The target is the PH domain-containing protein from Romboutsia maritimum.

Target sequence: MRKNTIVLKYKNEHSSTFKKSEIMNFEELKDWVESILNGKHTIENMIIKFAGRPKMVLVDRSEIRQIEILETRQIDVLV

Starting nanobody, numbered sequentially along its chain: QVQLVESGGGPVEAGGSLRLSCAASGRTFSRRYYAWFRQAPGKEREFLSVLNLNGGSPSIADSVKGRFTMSRDPAKITVYLQMNGLKPEDTAVYYCAAGRLRGGIVVFEDDDQDDWGQGTQVTVSS

Computed backbone of the complex, before any changes:
């Protein structure tokens, strides 16, 4: 089972899409968002490290309005 | 542009302590998150800690939790890294960075030199 994409939608109407292939610590990010969805206590700031480039992103839990965990469906879309 | 000046590095014996400072000036209005990174020769830049200058607790990387702490002085627009129990593997150039707010996230990109100080060398001898 490959859940490989996380979409975070923020209170200011912006969103971010994080793909497993692009994120060094994707499993840590996934565990963090799943804890939020299950109502568990979590750290407030998640640090996301991008693969192959010198970029880091901080996400503040309090700014998240909606979380989606998706599987990439490239094979499912043949058109 | 924001300007960041690190200080407080230098040689130190293993087991010792240092306190690094990073003073921010210039266009600091929208810059609330400040972070410490380090880079040893031949290695990628490593995240150490981040805090919101205006409140809340810092986030500290697991690799240094218990030895390093981060603090702030909002009146001076300055953040600090207290480093205790230093080891030879802590030898690196230590950088301060100011995060950019983009769309509800805070971004630190090391290819934007304006967001980073020039670094301060920490050398830990055994």
């Amino acid at each position: 089972m490959r859940k490989n994409t996380i979409v975070l939608k923020y209170k200011n109407e912006h969103s971010s899409t994080f793909k497993k292939s692009e994120i060094m610590n994707f499993e840590e990010l996934k565990d963090w968002v799943e804890s939020i969805l299950n109502g568990k206590h979590t750290i407030e700031n998640m640090i996301i490290k991008f693969a192959g480039r010198p970029k880091m992103v901080l996400v503040d839990r309090s700014e998240i309005r909606q979380i989606e965990i998706l599987e990439t469906r490239q094979i499912d879309v043949l058109v | 542009q924001v300007q960041l000046v690190e200080s407080g590095g230098g040689p130190v014996e293993a087991g010792g302590s240092l306190r690094l400072s990073c003073a921010a000036s210039g266009r600091t209005f929208s810059r609330r998150y400040y972070a410490w990174f380090r880079q040893a020769p031949g290695k990628e830049r490593e995240f150490l800690s981040v805090l919101n200058l205006n409140g809340g607790s810092p986030s500290i990387a697991d690799s240094v939790k218990g030895r390093f702490t981060m603090s702030r002085d909002p009146a001076k627009i300055t953040v600090y890294l207290q480093m205790n129990g230093l080891k030879p593997e802590d030898t690196a150039v230590y950088y301060c960075a100011a995060g950019r707010l983009r769309g509800g996230i805070v971004v630190f990109e090391d290819d934007d030199q304006d967001d980073w100080g020039q670094g301060t060398q920490v050398t830990v001898s055994s």

All structures and binding changes here are computed predictions rather than measurements.

## Mutant 1

Problem: Is predicted binding stronger or weaker with p.Val50Tyr?

Solution: Weaker, so the starting design remains the current lead. The binder's Val50, in CDR2, rests against target Leu58. Tyrosine yields no reliable pose, so crowding by its larger ring is only a possible explanation.

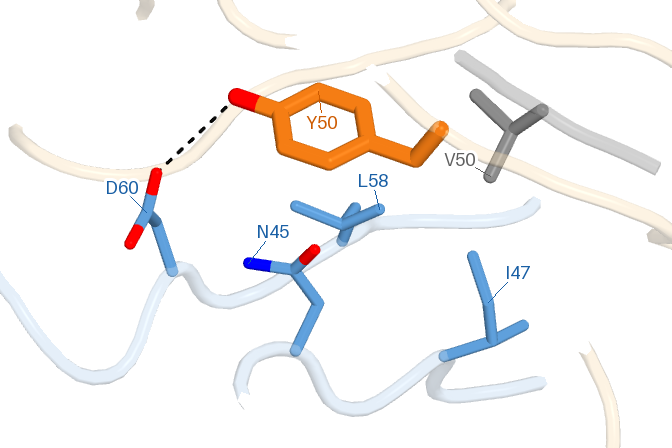
The p.Val50Tyr site with target Ile47 and Leu58, showing the old side chain in gray, the new in orange and target residues in blue. These views use one predicted model apiece and draw its polar contacts as dashes; the text goes by what most predictions agree on, which may be fewer bonds.

## Mutant 2

Problem: With p.Ile105Glu, would the binder hold the target more firmly?

Solution: Yes, a firmer hold is predicted, and this becomes the current lead. In CDR3, isoleucine lies against target Tyr10 and Val57. Glutamate keeps the Val57 contact, meets target Phe18 and hydrogen-bonds to target Ser16, suggesting that this spot rewards an acceptor for the serine hydroxyl.

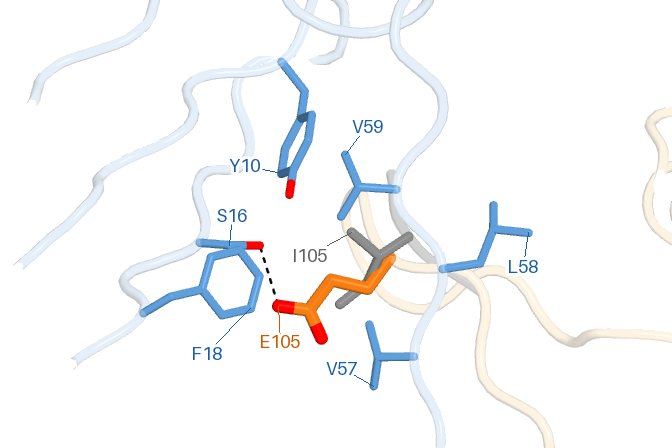
The p.Ile105Glu site with target Tyr10, Ser16, Phe18 and Val57.

## Mutant 3

Problem: True or false: p.Val50Tyr with p.Phe108Ile weakens binding.

Solution: True, predicted binding weakens. Tyrosine touches target Asn45 as well as Leu58, and isoleucine in CDR3 preserves the backbone hydrogen bond to target Met56. However, binder Tyr33 and Ser59 lose their hydrogen bonds to target Asp60 and Asn45, respectively. Neither mutation can be blamed alone.

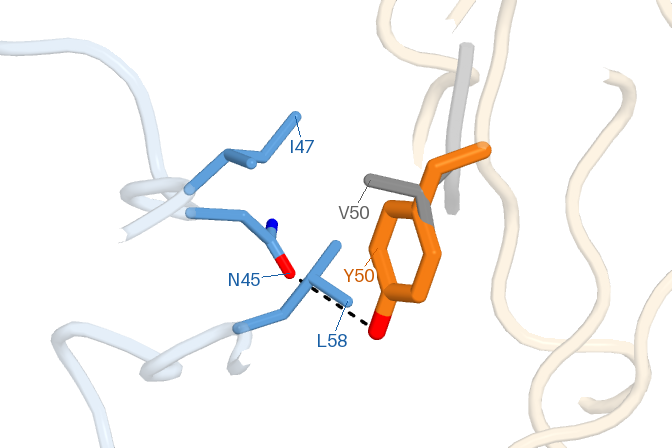
The p.Val50Tyr site with target Asn45, Ile47 and Leu58.

## Mutant 4

Problem: Could p.Gly103Ala weaken the interaction?

Solution: Yes, it is predicted to weaken it greatly. The backbone of binder Gly103, in CDR3, hydrogen-bonds to Asn12 in a target loop. Alanine loses that bond and only grazes the target, perhaps because the bond needs glycine's backbone freedom.

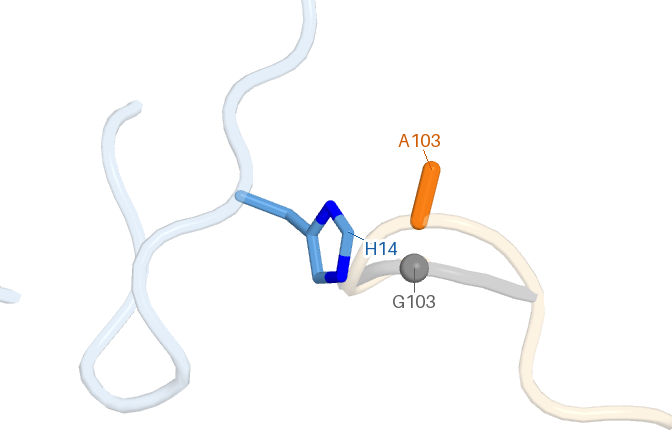
The p.Gly103Ala site with target His14.

## Mutant 5

Problem: Should I expect p.Gly104Tyr with p.Phe108Ser to boost binding?

Solution: No, expect a steep decline. In the current lead, Gly104 skims target Tyr10, Asn12 and His14, while Phe108 pairs backbones with target Met56. This mutant adds bulk at one CDR3 site and removes it at another, but gives no dependable pose to explain the result.

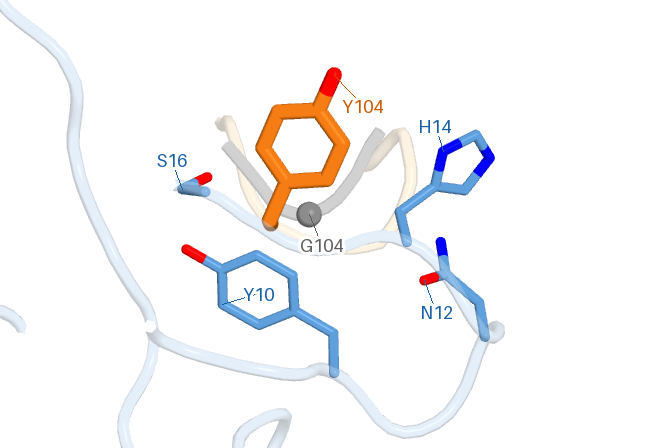
The p.Gly104Tyr site with target Tyr10, Asn12 and His14.

## Mutant 6

Problem: Pick the word for predicted binding with p.Glu105Tyr: stronger or weaker?

Solution: Weaker, by a wide margin. Tyrosine lies against target Tyr10, Ser16 and Val57 but lacks glutamate's hydrogen bond to Ser16. Extra CDR3 packing against target Pro54 and Lys55 apparently cannot replace that polar contact.

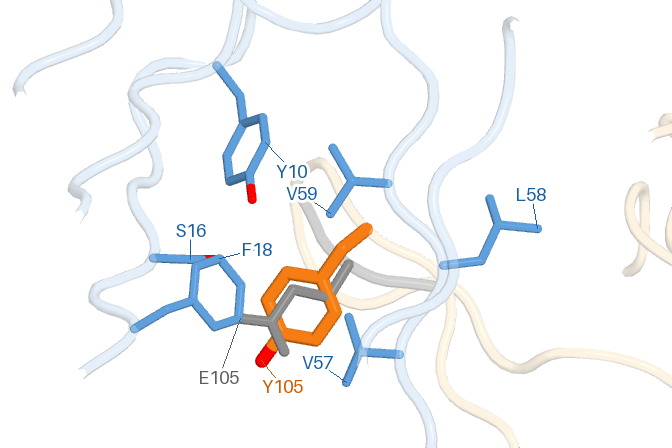
The p.Glu105Tyr site with target Tyr10, Ser16 and Val57.

## Mutant 7

Problem: Would p.Gly103Asn give the binder a firmer grip?

Solution: No, the predicted grip is far looser. Asparagine meets target His14, but the backbone hydrogen bond to target Asn12 disappears again. Both a small nonpolar replacement and a polar one do badly, suggesting that this position needs glycine.

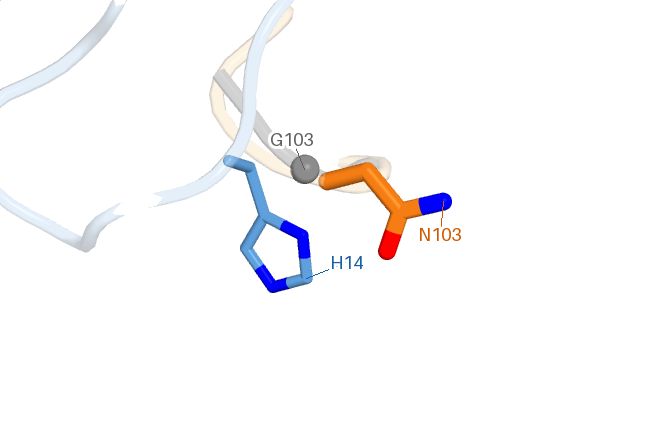
The p.Gly103Asn site with target His14.

## Mutant 8

Problem: True or false: p.Val50Ser with p.Gly104Tyr makes a weaker binder.

Solution: True, it is predicted to be weaker. Serine only brushes target Leu58, which valine packs against. Tyrosine reaches beyond glycine to press on target Tyr10 and Asn12 and hydrogen-bond to Glu63, but binder Gly103 loses its bond to target Asn12. Either loss might outweigh the gains.

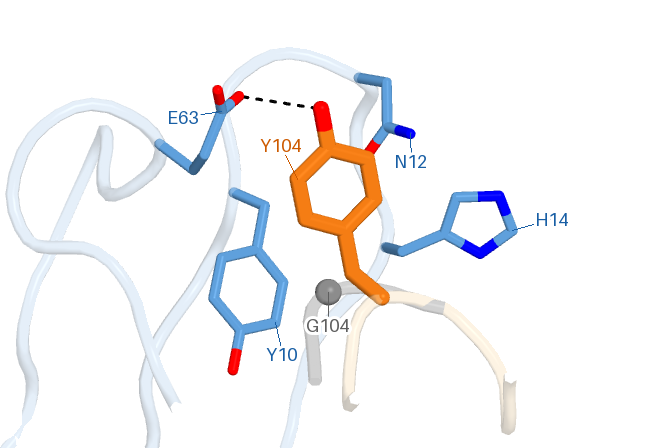
The p.Gly104Tyr site with target Tyr10, Asn12 and Glu63.

## Mutant 9

Problem: Could p.Gly104Asn with p.Val106Thr weaken the interaction?

Solution: Yes, weakening is predicted. Threonine, in CDR3, retains valine's packing and backbone hydrogen bond with target Leu58, and asparagine settles against target Tyr10. Binder Gly103 again loses its bond to target Asn12. A side chain at binder position 104 may disturb the loop, though no mutant tests this alone.

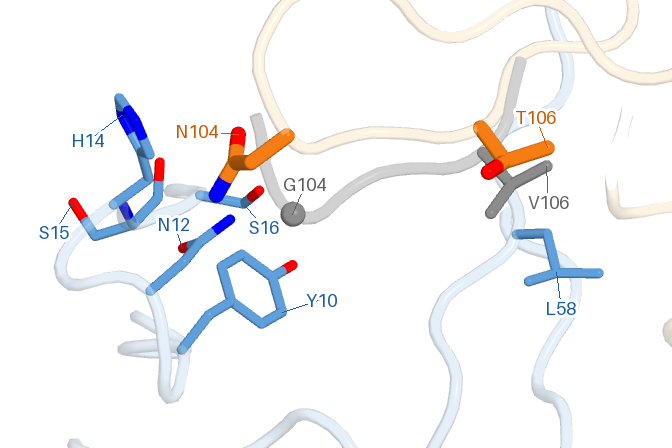
The p.Gly104Asn and p.Val106Thr sites with target Tyr10, Asn12 and Leu58.

## Mutant 10

Problem: Should I expect p.Leu101Arg to boost binding?

Solution: Yes, a boost is predicted, and it joins p.Ile105Glu in the current lead. Neither residue at this CDR3 position touches the target consistently. Binder Val107 and Asp110 gain contacts with target Lys55 and Pro54, while binder Glu105 leaves target Phe18. These shifts do not clearly explain the gain.

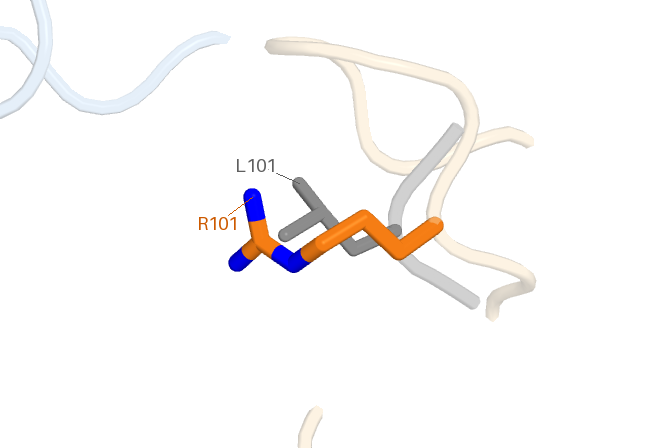
A close-up of p.Leu101Arg.

## Mutant 11

Problem: Is predicted binding stronger or weaker with p.Glu105Phe and p.Asp110Tyr?

Solution: Much weaker. Tyrosine, in CDR3, keeps aspartate's contact with target Pro54, adds a backbone hydrogen bond to it and reaches target Met56. Phenylalanine retains target Val57 but cannot bond to Ser16 as glutamate does. That loss is a plausible cause, although the two mutations are not separated.

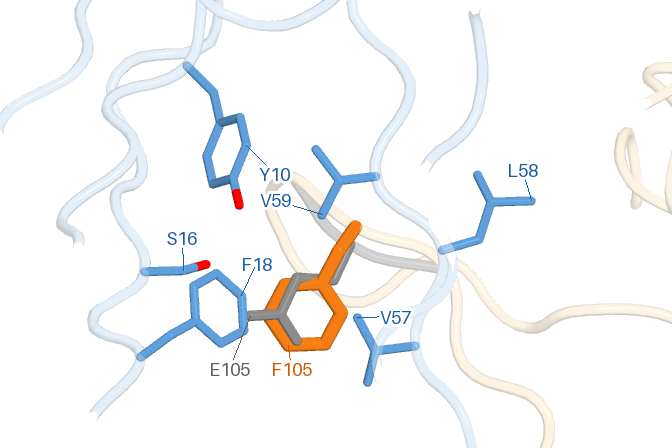
The p.Glu105Phe site with target Ser16 and Val57.

## Mutant 12

Problem: With p.Arg32Pro, would the binder hold on more firmly?

Solution: No, the modelled hold is less firm. Neither residue makes a lasting target contact here, but the neighboring binder Tyr33 loses its packing against target Leu58 and its hydrogen bond to Asp60. Proline's rigid backbone may distort CDR1.

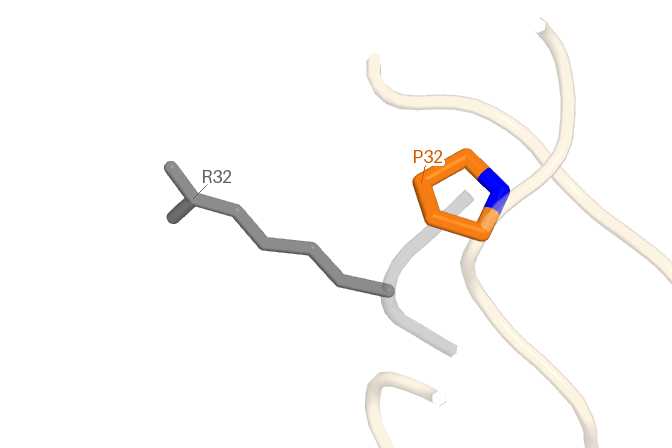
A close-up of p.Arg32Pro.

## Mutant 13

Problem: True or false: p.Glu105Gln weakens binding.

Solution: True, predicted binding falls sharply. Glutamine still touches target Val57 but loses both the packing and the hydrogen bond with target Ser16. Since the side chains are similar in size, glutamate's charged carboxylate, a stronger acceptor, probably makes the difference.

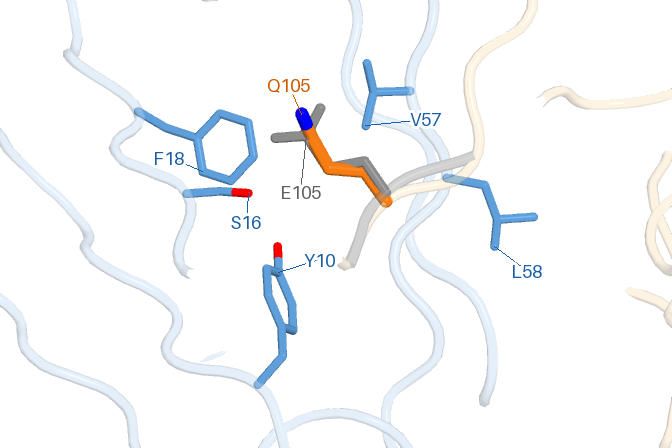
The p.Glu105Gln site with target Ser16 and Val57.

## Mutant 14

Problem: Could p.Phe108Gln weaken the interaction?

Solution: Yes, a large loss is predicted. Phenylalanine bonds to target Met56 through its backbone, which glutamine could also do in principle, yet no trustworthy pose emerges. The contacts leave this unexplained; the ring may help shape CDR3.

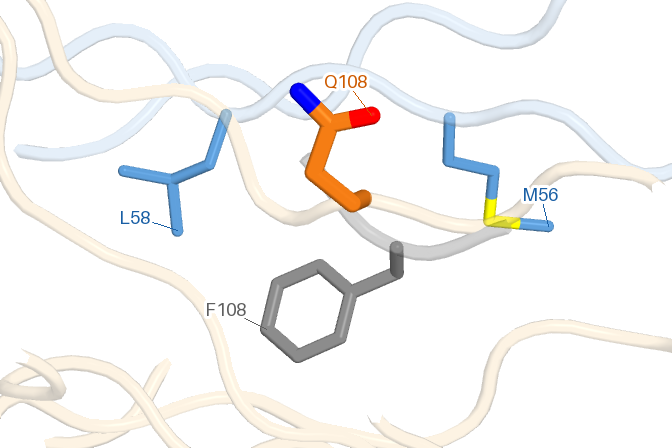
The p.Phe108Gln site with target Met56 and Leu58.

## Mutant 15

Problem: Should I expect p.Val106Phe with p.Glu109Asp to boost binding?

Solution: Yes, expect a boost, and both enter the current lead. Phenylalanine keeps valine's backbone bond and packing with target Leu58. Aspartate, also in CDR3, stays against target Lys55 and adds a salt bridge to Arg53. Binder Arg32 now bridges to target Asp60 and Glu63, and binder Arg101 to Glu63. Better charge pairing may explain the gain, but neither mutation earns separate credit.

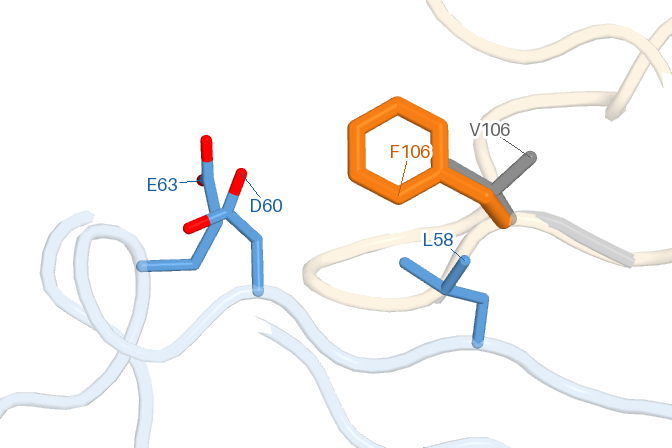
The p.Val106Phe site with target Leu58, Asp60 and Glu63.

## Mutant 16

Problem: Pick the word for predicted binding with p.Phe106Trp: stronger or weaker?

Solution: Neither; it is about equal, so the current lead keeps phenylalanine. Tryptophan preserves both interactions with target Leu58 and extends to Asp60 and Glu63. A larger ring seems to fit but to gain little from touching these acidic residues.

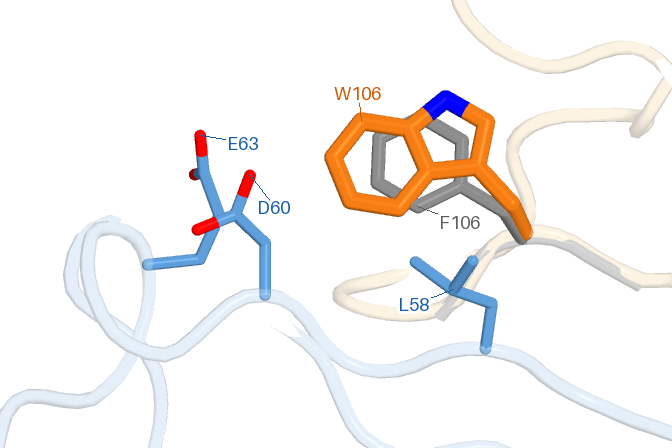
The p.Phe106Trp site with target Leu58, Asp60 and Glu63.

## Mutant 17

Problem: Would p.Phe106Arg make the binder hold on more firmly?

Solution: No, the predicted hold is far weaker. Arginine keeps the interactions with target Leu58 and forms a salt bridge to Asp60. However, binder Arg32 loses its bridges to target Asp60 and Glu63, and binder Val50 leaves target Ile47. The two arginines may compete for one acidic patch.

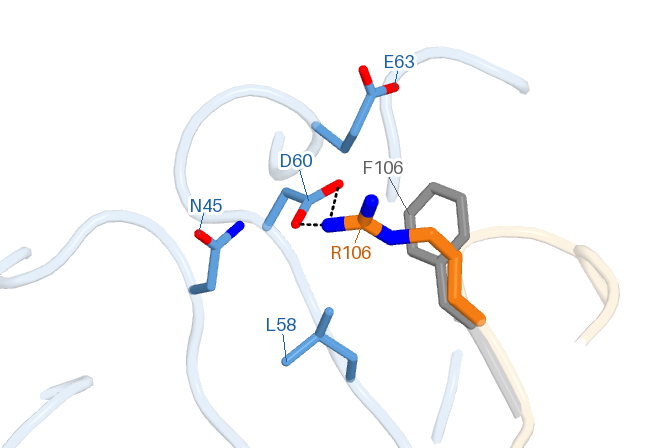
The p.Phe106Arg site with target Leu58, Asp60 and Glu63.

## What the predictions favor

The best design carries p.Leu101Arg, p.Ile105Glu, p.Val106Phe and p.Glu109Asp. Its interface is modelled with confidence, and it is predicted to bind far better than the starting design.

Final sequence: QVQLVESGGGPVEAGGSLRLSCAASGRTFSRRYYAWFRQAPGKEREFLSVLNLNGGSPSIADSVKGRFTMSRDPAKITVYLQMNGLKPEDTAVYYCAAGRRRGGEFVFDDDDQDDWGQGTQVTVSS

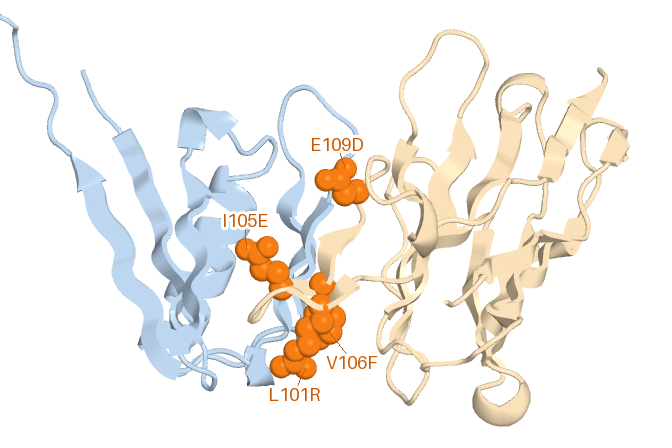
The final complex, with the target pale blue, the binder pale orange and the changed side chains as orange spheres.

The predictions favor a CDR3 whose backbone at positions 106 and 108 pairs with the target strand at Leu58 and Met56. Phenylalanine or tryptophan suits 106, and phenylalanine suits 108. Binder Tyr33, Phe37, Phe47 and Val50 cover the hydrophobic patch of target Ile47, Met56 and Leu58.

Around this core, they favor glutamate at binder position 105 for target Ser16 and glycine at 103 for target Asn12. Complementary charges complete the interface: binder Arg32 and Arg101 face the acidic patch of target Asp60 and Glu63, while binder Asp109 and Asp111 pair with target Arg53.

In the binder, the predictions argue against proline at 32, tyrosine at 50, arginine at 106, and replacing Gly103, Glu105 or Phe108. Keeping Gly104 also looks prudent, though that evidence comes only from paired mutations.